# Mutational analysis of a minibinder against D-aminoacyl-tRNA deacylase

The target is a bacterial D-aminoacyl-tRNA deacylase.

Target sequence: MRAVVQRVKTASVRVDGREISRIDAGLCCLIGIEAGDSWSDIDHIARRICGLRIFDDEHGVMNLDVGQAQGEILLISQFTLLGDARRGKRPSYSAAEQPGKASELFSQMVERVASLHDGKVATGQFQAEMDVHIVNHGPVTILLDSRKLF

Starting binder sequence: GDTDIEIDFDDSDVDGAVLIARAAALISGRETTLHIPAPPRSPDEEPSFAVESRDGDDRLRIVIVFRPRR

Modelled complex:
Amino acid sequence: MRAVVQRVKTASVRVDGREISRIDAGLCCLIGIEAGDSWSDIDHIARRICGLRIFDDEHGVMNLDVGQAQGEILLISQFTLLGDARRGKRPSYSAAEQPGKASELFSQMVERVASLHDGKVATGQFQAEMDVHIVNHGPVTILLDSRKLF
Amino acid sequence: GDTDIEIDFDDSDVDGAVLIARAAALISGRETTLHIPAPPRSPDEEPSFAVESRDGDDRLRIVIVFRPRR
Repeated sequence: MRAVVQRVKTASVRVDGREISRIDAGLCCLIGIEAGDSWSDIDHIARRICGLRIFDDEHGVMNLDVGQAQGEILLISQFTLLGDARRGKRPSYSAAEQPGKASELFSQMVERVASLHDGKVATGQFQAEMDVHIVNHGPVTILLDSRKLF
Repeated sequence: GDTDIEIDFDDSDVDGAVLIARAAALISGRETTLHIPAPPRSPDEEPSFAVESRDGDDRLRIVIVFRPRR
């Protein structure tokens, strides 16, 4: 499971020109679900998202996690995170999980993040075409991989 | 001015997640729009991820096209 995490002042998701979800200050997370992902991958990424110390404390030091900063979390399914052309091989999305199973795993990911985070947890629309509007805070962008490939 | 950058993912030496993160980071600190494609319904579809930002009259758009190659 892979994630791209961005610290934001606000983020919103639009599908077919209509806003379907929004967060204020917090984290906007793009999530790629791989074939063979299981609960341990979900738990690893969820704990990393909720535990990243990238919010400023009272001394201006990045010591707070998103919960301590009273932030919100937006989770978005993004299959293109799983593209790989590094070895001169034909790129494929074969590393991506099948849509039905990926939907179930994404729901478990959302539930796990919500169990770890007291603030708002919002989502996009699973595997829809989406426009995500972001006001970055920083910038701070973090890459996560439960398989530690990078 | 307007700036459009297209990246063919097949020609990259980097992981897709790294390329997407770099594109997002290049325009961090501004209002941005991420265009998230739906999964392709057939092998012939070429989905693209796009990052677009506007700062006054200047527009930056980075498009990463995911298409198969030999």

All structures and outcomes described here are computed predictions, and no binding has been measured.

(1) Versus the parent (the best design so far, here the starting binder), the Phe49Val variant is predicted to be the weaker binder. Phe49, on binder strand 3, only grazes target Gln78 and Thr80, whereas valine rests against Thr80. The closer contact does not explain the loss, though the smaller side chain may leave a gap that the ring had filled.

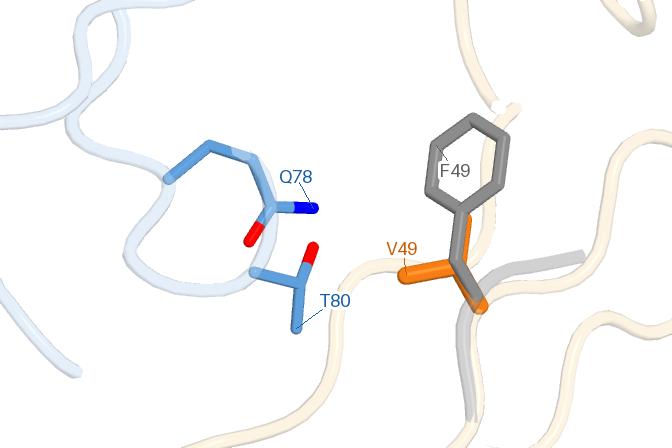
Phe49Val with target Gln78 and Thr80, showing the old side chain in gray, the new one in orange and target residues in blue. Here and below, any dashes link polar atoms that lie close in one sampled model; only those that persist from model to model count as bonds in the text.

(2) Phe9Asn is predicted to be binding-neutral. In the parent, this loop phenylalanine lies against target Gly83, Asp84, Ala85 and Pro91. Asparagine leaves Pro91 and only skims the others, which suggests that the ring contributes less than its contacts imply. Phe9 stays.

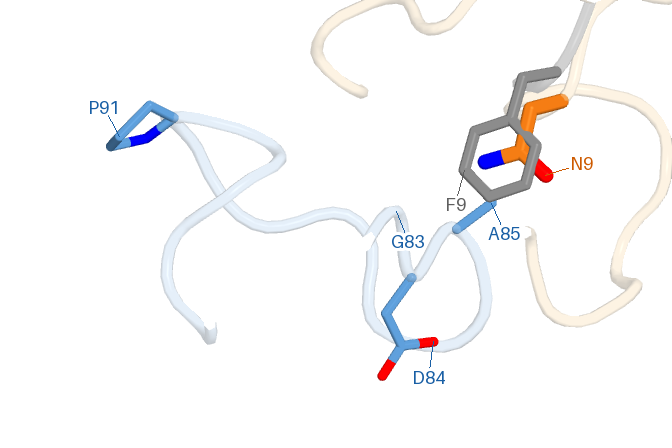
Phe9Asn with target Gly83, Asp84, Ala85 and Pro91.

(3) Modelled binding by the Leu34His variant resembles that of the parent. Leu34, on binder strand 2, meets target Leu30 and Ile134 and forms a backbone hydrogen bond with Val132. Histidine loses Leu30, keeps the rest and adds a hydrogen bond to target Gln6. New interactions here and nearby may offset the lost hydrophobic contact. The mutation is not carried forward.

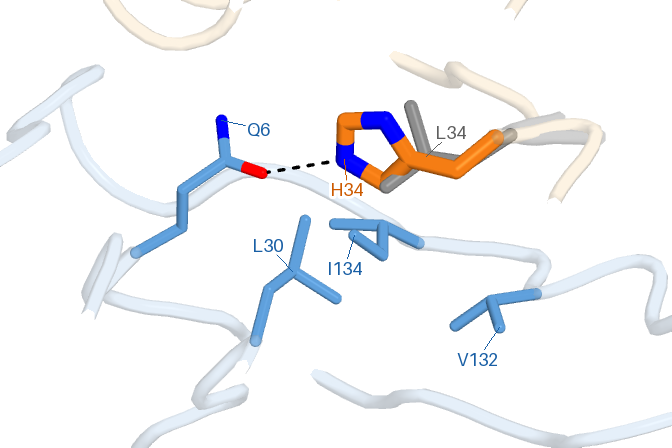
Leu34His with target Gln6, Leu30, Val132 and Ile134.

(4) Carrying Pro40Leu/Phe66Asp, the binder is expected to be weaker than the parent. Both positions lie in binder loops, with Pro40 against target Phe79 and Tyr93, and Phe66 against target Thr80 and Tyr93. Leu40 makes no lasting contact, Asp66 meets target Pro91 instead, and binder Pro47 also leaves Phe79. Uncovering the target's aromatic patch is a plausible cause, but the two mutations cannot be judged separately.

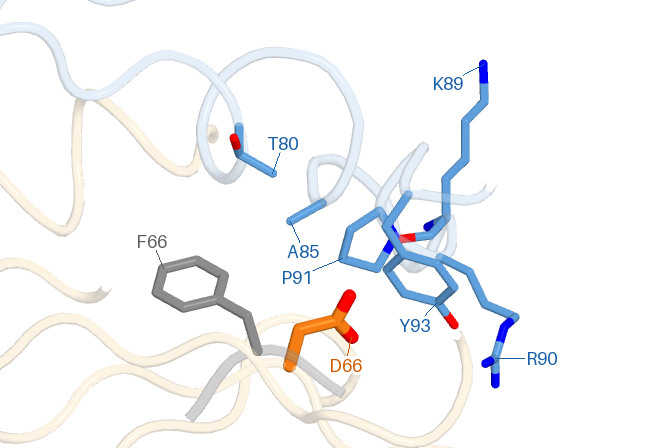
Phe66Asp with target Thr80, Ala85, Lys89, Arg90, Pro91 and Tyr93.

(5) For Pro37Val, the predicted effect on binding is unfavorable. Pro37 sits in the binder loop just after strand 2 and contacts target Phe79. The variant cannot be placed reliably on the target, so its contacts are unknown. Proline restricts the backbone and sits well against aromatic rings, and either property may matter here.

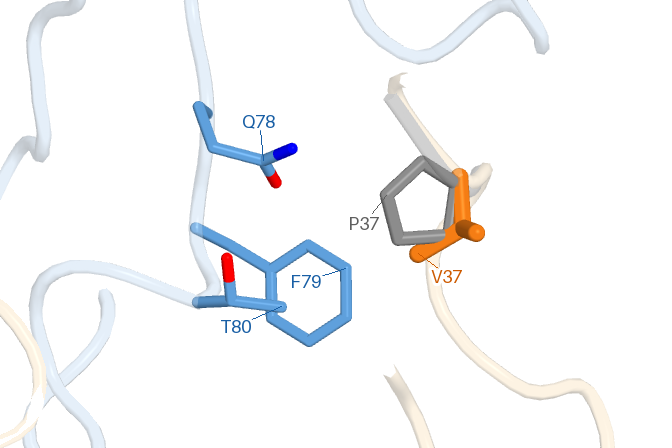
Pro37Val with target Gln78, Phe79 and Thr80.

(6) Of the parent and the Ile36Leu variant, the better predicted binder is the variant. This strand 2 position keeps its backbone hydrogen bond and side-chain contact with target Met130, but trades target Gln78 for Val132. Leucine branches farther from the backbone than isoleucine, which may fit this hydrophobic surface better. Binder Ala17 also gains a backbone hydrogen bond with target Leu81. The variant becomes the parent.

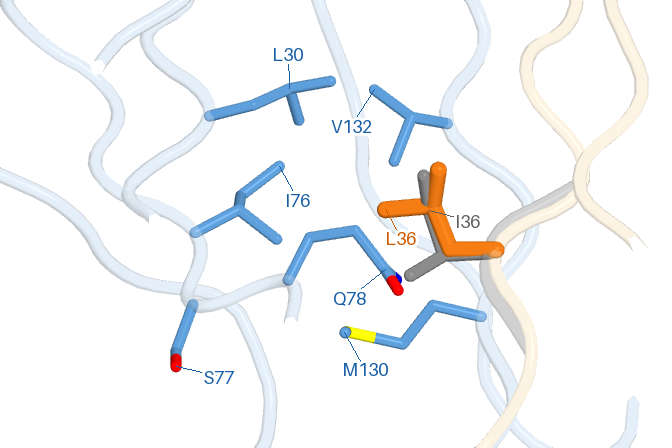
Ile36Leu with target Leu30, Ile76, Ser77, Gln78, Met130 and Val132.

(7) Versus the parent, the Glu45Leu variant is predicted to be a far weaker binder. Glu45, in a binder loop, has only marginal contact with target Tyr93, and the variant has no dependable binding geometry. The contacts do not account for so large a loss. Replacing a charged side chain with a hydrophobic one may disturb the loop that presents binder Pro40 and Pro47.

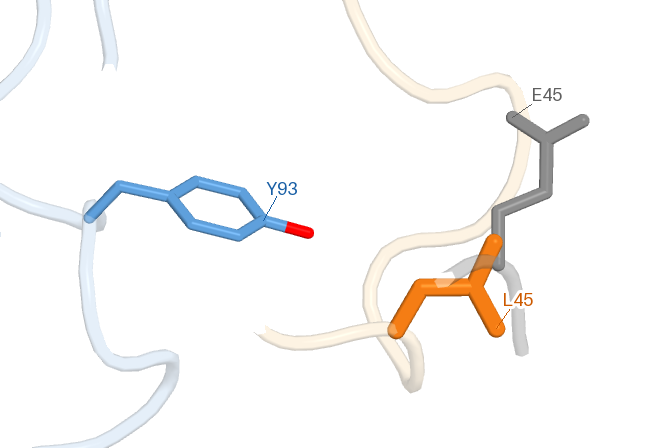
Glu45Leu, laid onto the parent's pose, with target Tyr93.

(8) Leu34Ala is a predicted loss for binding. Alanine preserves the strand 2 backbone bond with target Val132 but no longer reaches target Leu30 or Ile134. Given that histidine is tolerated, the position seems to need enough bulk to cover Ile134, and backbone pairing alone appears insufficient.

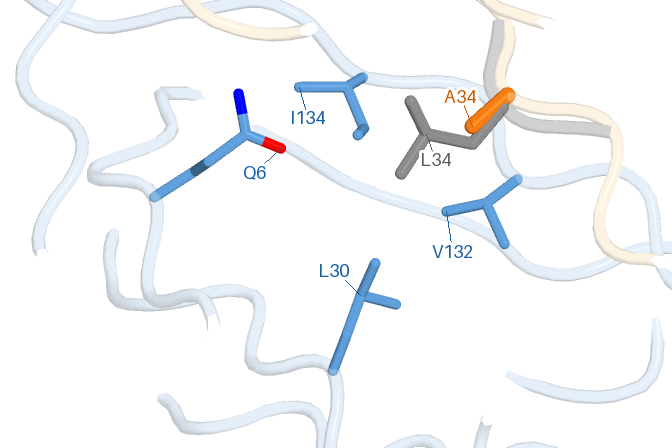
Leu34Ala with target Gln6, Leu30, Val132 and Ile134.

(9) Computed binding by the Gly16Asp variant trails that of the parent. Gly16, in binder helix 1, forms a backbone hydrogen bond with target Gly83. Aspartate touches Gly83 without that bond, and the neighboring bond from binder Ala17 to target Leu81 also disappears. A side chain here probably holds the two backbones apart.

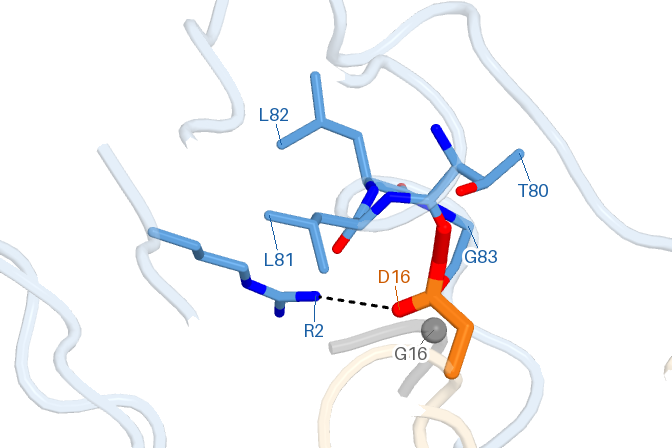
Gly16Asp with target Arg2, Thr80, Leu81, Leu82 and Gly83.

(10) Carrying Arg67Leu, the binder is expected to be weaker than the parent. Arg67, in the binder's C-terminal loop, only brushes target Ser92. Leucine lies against target Arg90, Pro91 and Ser92 and forms a backbone hydrogen bond with Pro91, while binder Phe9 shifts from Ser92 to Pro91. These more extensive contacts leave the loss unexplained.

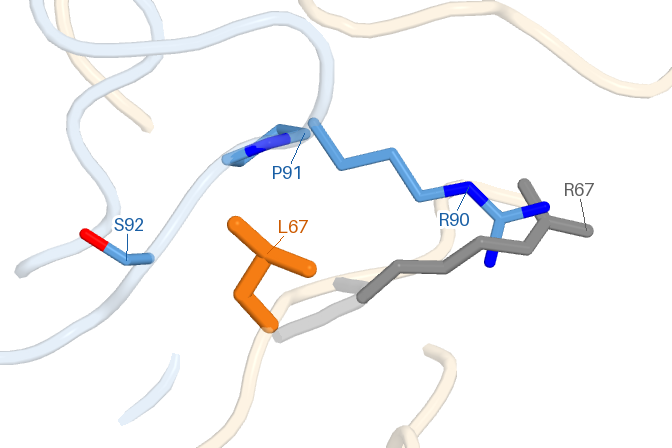
Arg67Leu with target Arg90, Pro91 and Ser92.

(11) For Gly16Ile, the computed effect on binding is unfavorable. Isoleucine spreads from helix 1 across target Thr80, Leu81, Leu82 and Gly83, but the helix again loses its backbone bonds to Gly83 and Leu81. A charged and a hydrophobic replacement share this defect, which points to a lack of room as the likely cause.

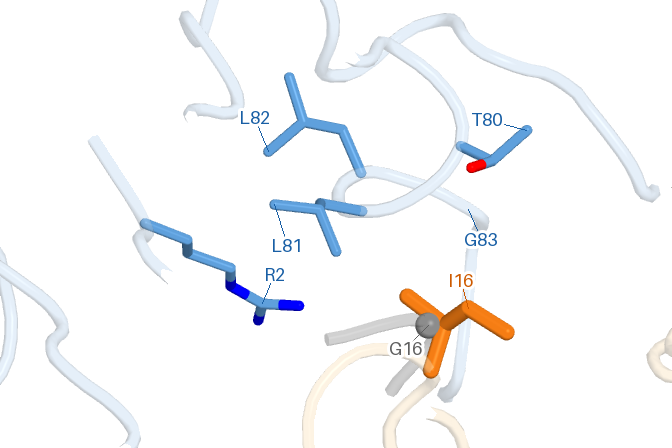
Gly16Ile with target Arg2, Thr80, Leu81, Leu82 and Gly83.

(12) Of the parent and the Leu34Lys variant, the better predicted binder is the parent, by a wide margin. The variant's placement is too uncertain to assign contacts. In the parent's geometry, lysine would bring a charge to the spot where leucine meets hydrophobic target Leu30 and Ile134. The cost of burying it could explain why lysine fares so poorly when histidine, which can remain uncharged, is accepted.

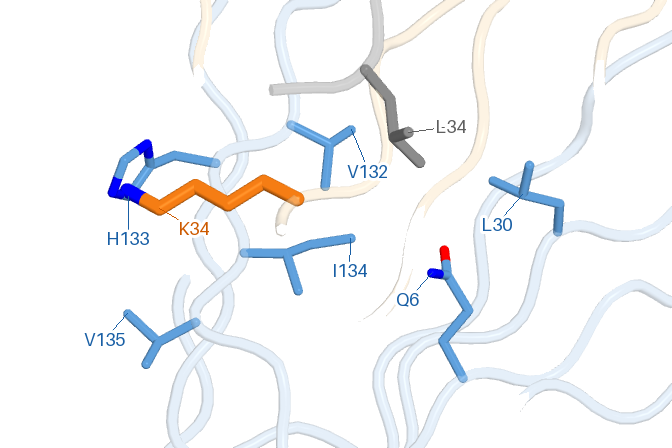
Leu34Lys, laid onto the parent's pose, with target Gln6, Leu30 and Val132 through Val135.

(13) Versus the parent, the Thr32Val variant is predicted to bind about equally well. Valine keeps this strand 2 residue's backbone bond with target Ile134 but lacks the hydroxyl and loses the hydrogen bond to target Asn136. That bond therefore appears dispensable. The parent keeps Thr32.

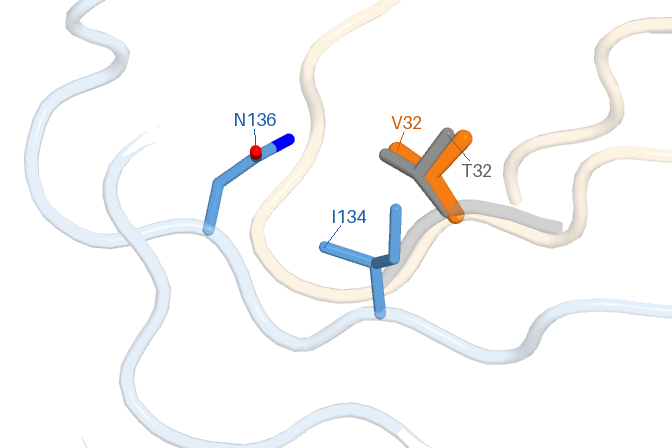
Thr32Val with target Ile134 and Asn136.

(14) Ala24Leu is a predicted gain for binding. Ala24, in binder helix 1, just reaches target Gln6, and leucine extends this light contact to target Val4, Pro139 and Thr141. The larger side chain may fill spare space between the helix and the target's sheet, although none of its contacts is close. The variant becomes the parent.

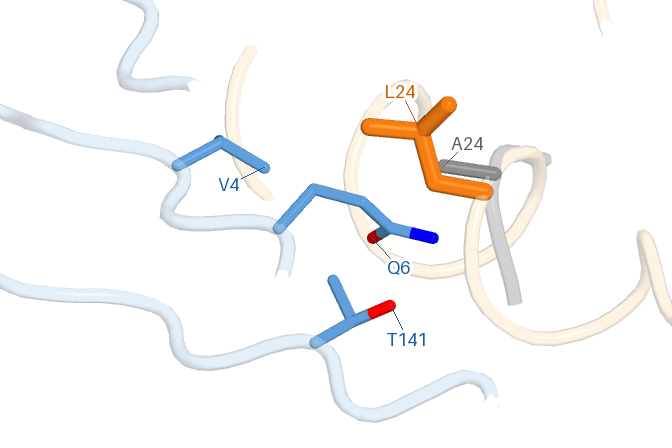
Ala24Leu with target Val4, Gln6 and Thr141.

(15) Modelled binding by the Ser28Arg/Arg70Pro variant resembles that of the parent. Binder loop position 28 skims target Pro139 with either side chain, and proline at the C-terminus gives up a faint contact with target Arg90. Binder Arg30 gains contact with target Val135. Both mutated sites seem peripheral, though opposing effects could cancel, and neither mutation is kept.

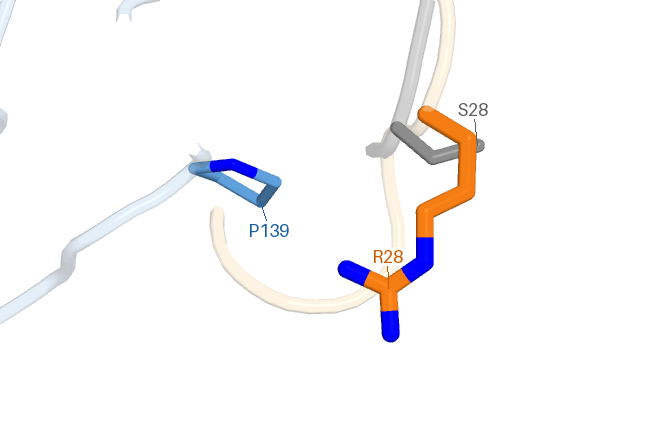
Ser28Arg with target Pro139.

(16) Carrying Asp10Ala/Asp13Gly, the binder is expected to be stronger than the parent. Binder loop position 10 trades contact with target Pro91 for a light touch on Ala85, while position 13 grazes Ala85 as before. These contacts do not explain the gain. Removing negative charge near target Asp84 may help, as may a change in loop shape, but neither mutation can be credited alone. Both are carried forward.

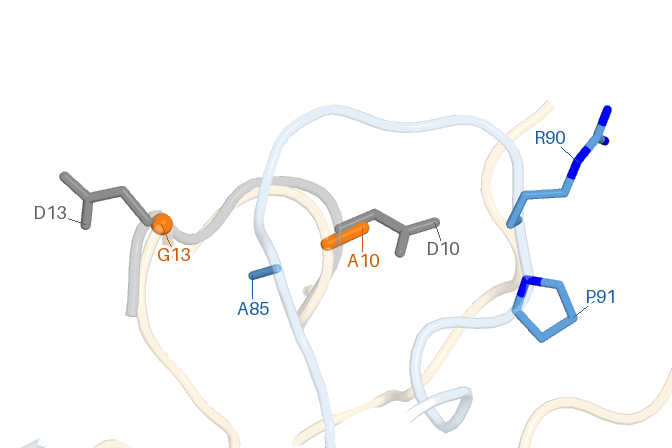
Asp10Ala/Asp13Gly with target Ala85, Arg90 and Pro91.

(17) For Phe9Pro, the predicted effect on binding is neutral. The loop phenylalanine covers target Gly83, Asp84 and Ala85, whereas proline only brushes Ala85. Binder Phe66 gains contact with target Gly83, and binder Arg69 with target Arg90, which may compensate. As with asparagine, the aromatic ring appears unnecessary. The parent is retained.

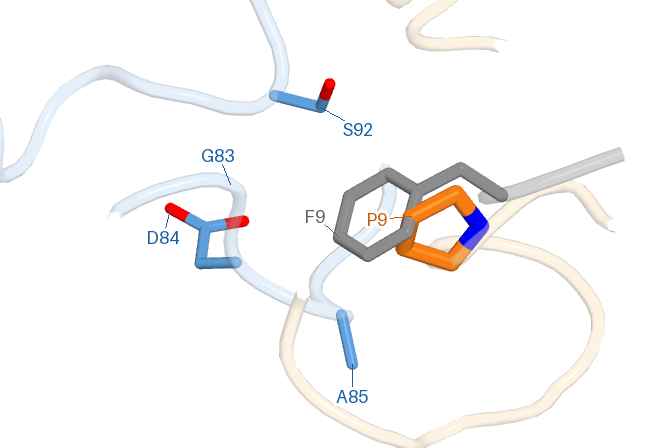
Phe9Pro with target Gly83, Asp84, Ala85 and Ser92.

The best design is variant 16, which differs from the start by Asp10Ala/Asp13Gly/Ala24Leu/Ile36Leu. It is predicted to bind far better than the starting binder, and its interface is modelled with confidence.

Final binder sequence: GDTDIEIDFADSGVDGAVLIARALALISGRETTLHLPAPPRSPDEEPSFAVESRDGDDRLRIVIVFRPRR

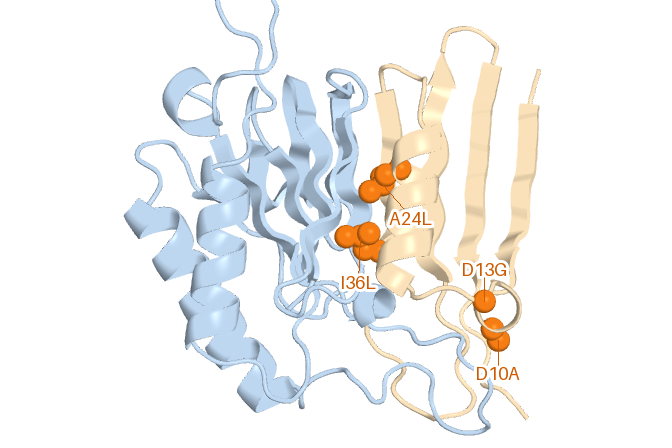
The whole final complex, with the target in pale blue, the binder in pale orange and side chains that differ from the start as orange spheres.

The predictions favor a binder whose strand 2 extends the target's sheet, with binder positions 32, 34 and 36 bonding through the backbone to target Ile134, Val132 and Met130. Leucine is preferred to isoleucine at 36, position 34 calls for a sizeable uncharged residue such as leucine or histidine, and 32 accepts threonine or valine. In binder helix 1, glycine at 16 appears to permit the backbone bonds to target Gly83 and Leu81, Ile20 covers target Thr80 and Leu81, and leucine is preferred to alanine at 24. The target's aromatic Phe79 and Tyr93 are met by nonpolar rings from binder Pro37, Pro39, Pro40, Pro47 and Phe66. Binder position 9 is permissive, and the joint replacement of the nearby Asp10 and Asp13 with small neutral residues is favored.

On the binder, the predictions argue against adding a side chain at 16, placing a charged or very small residue at 34, and replacing Pro37 or the Pro40 and Phe66 pair. They also disfavor valine at 49 and leucine at 45 or 67. Added contact is a poor guide on its own, since it accompanies weaker predicted binding at positions 16, 49 and 67.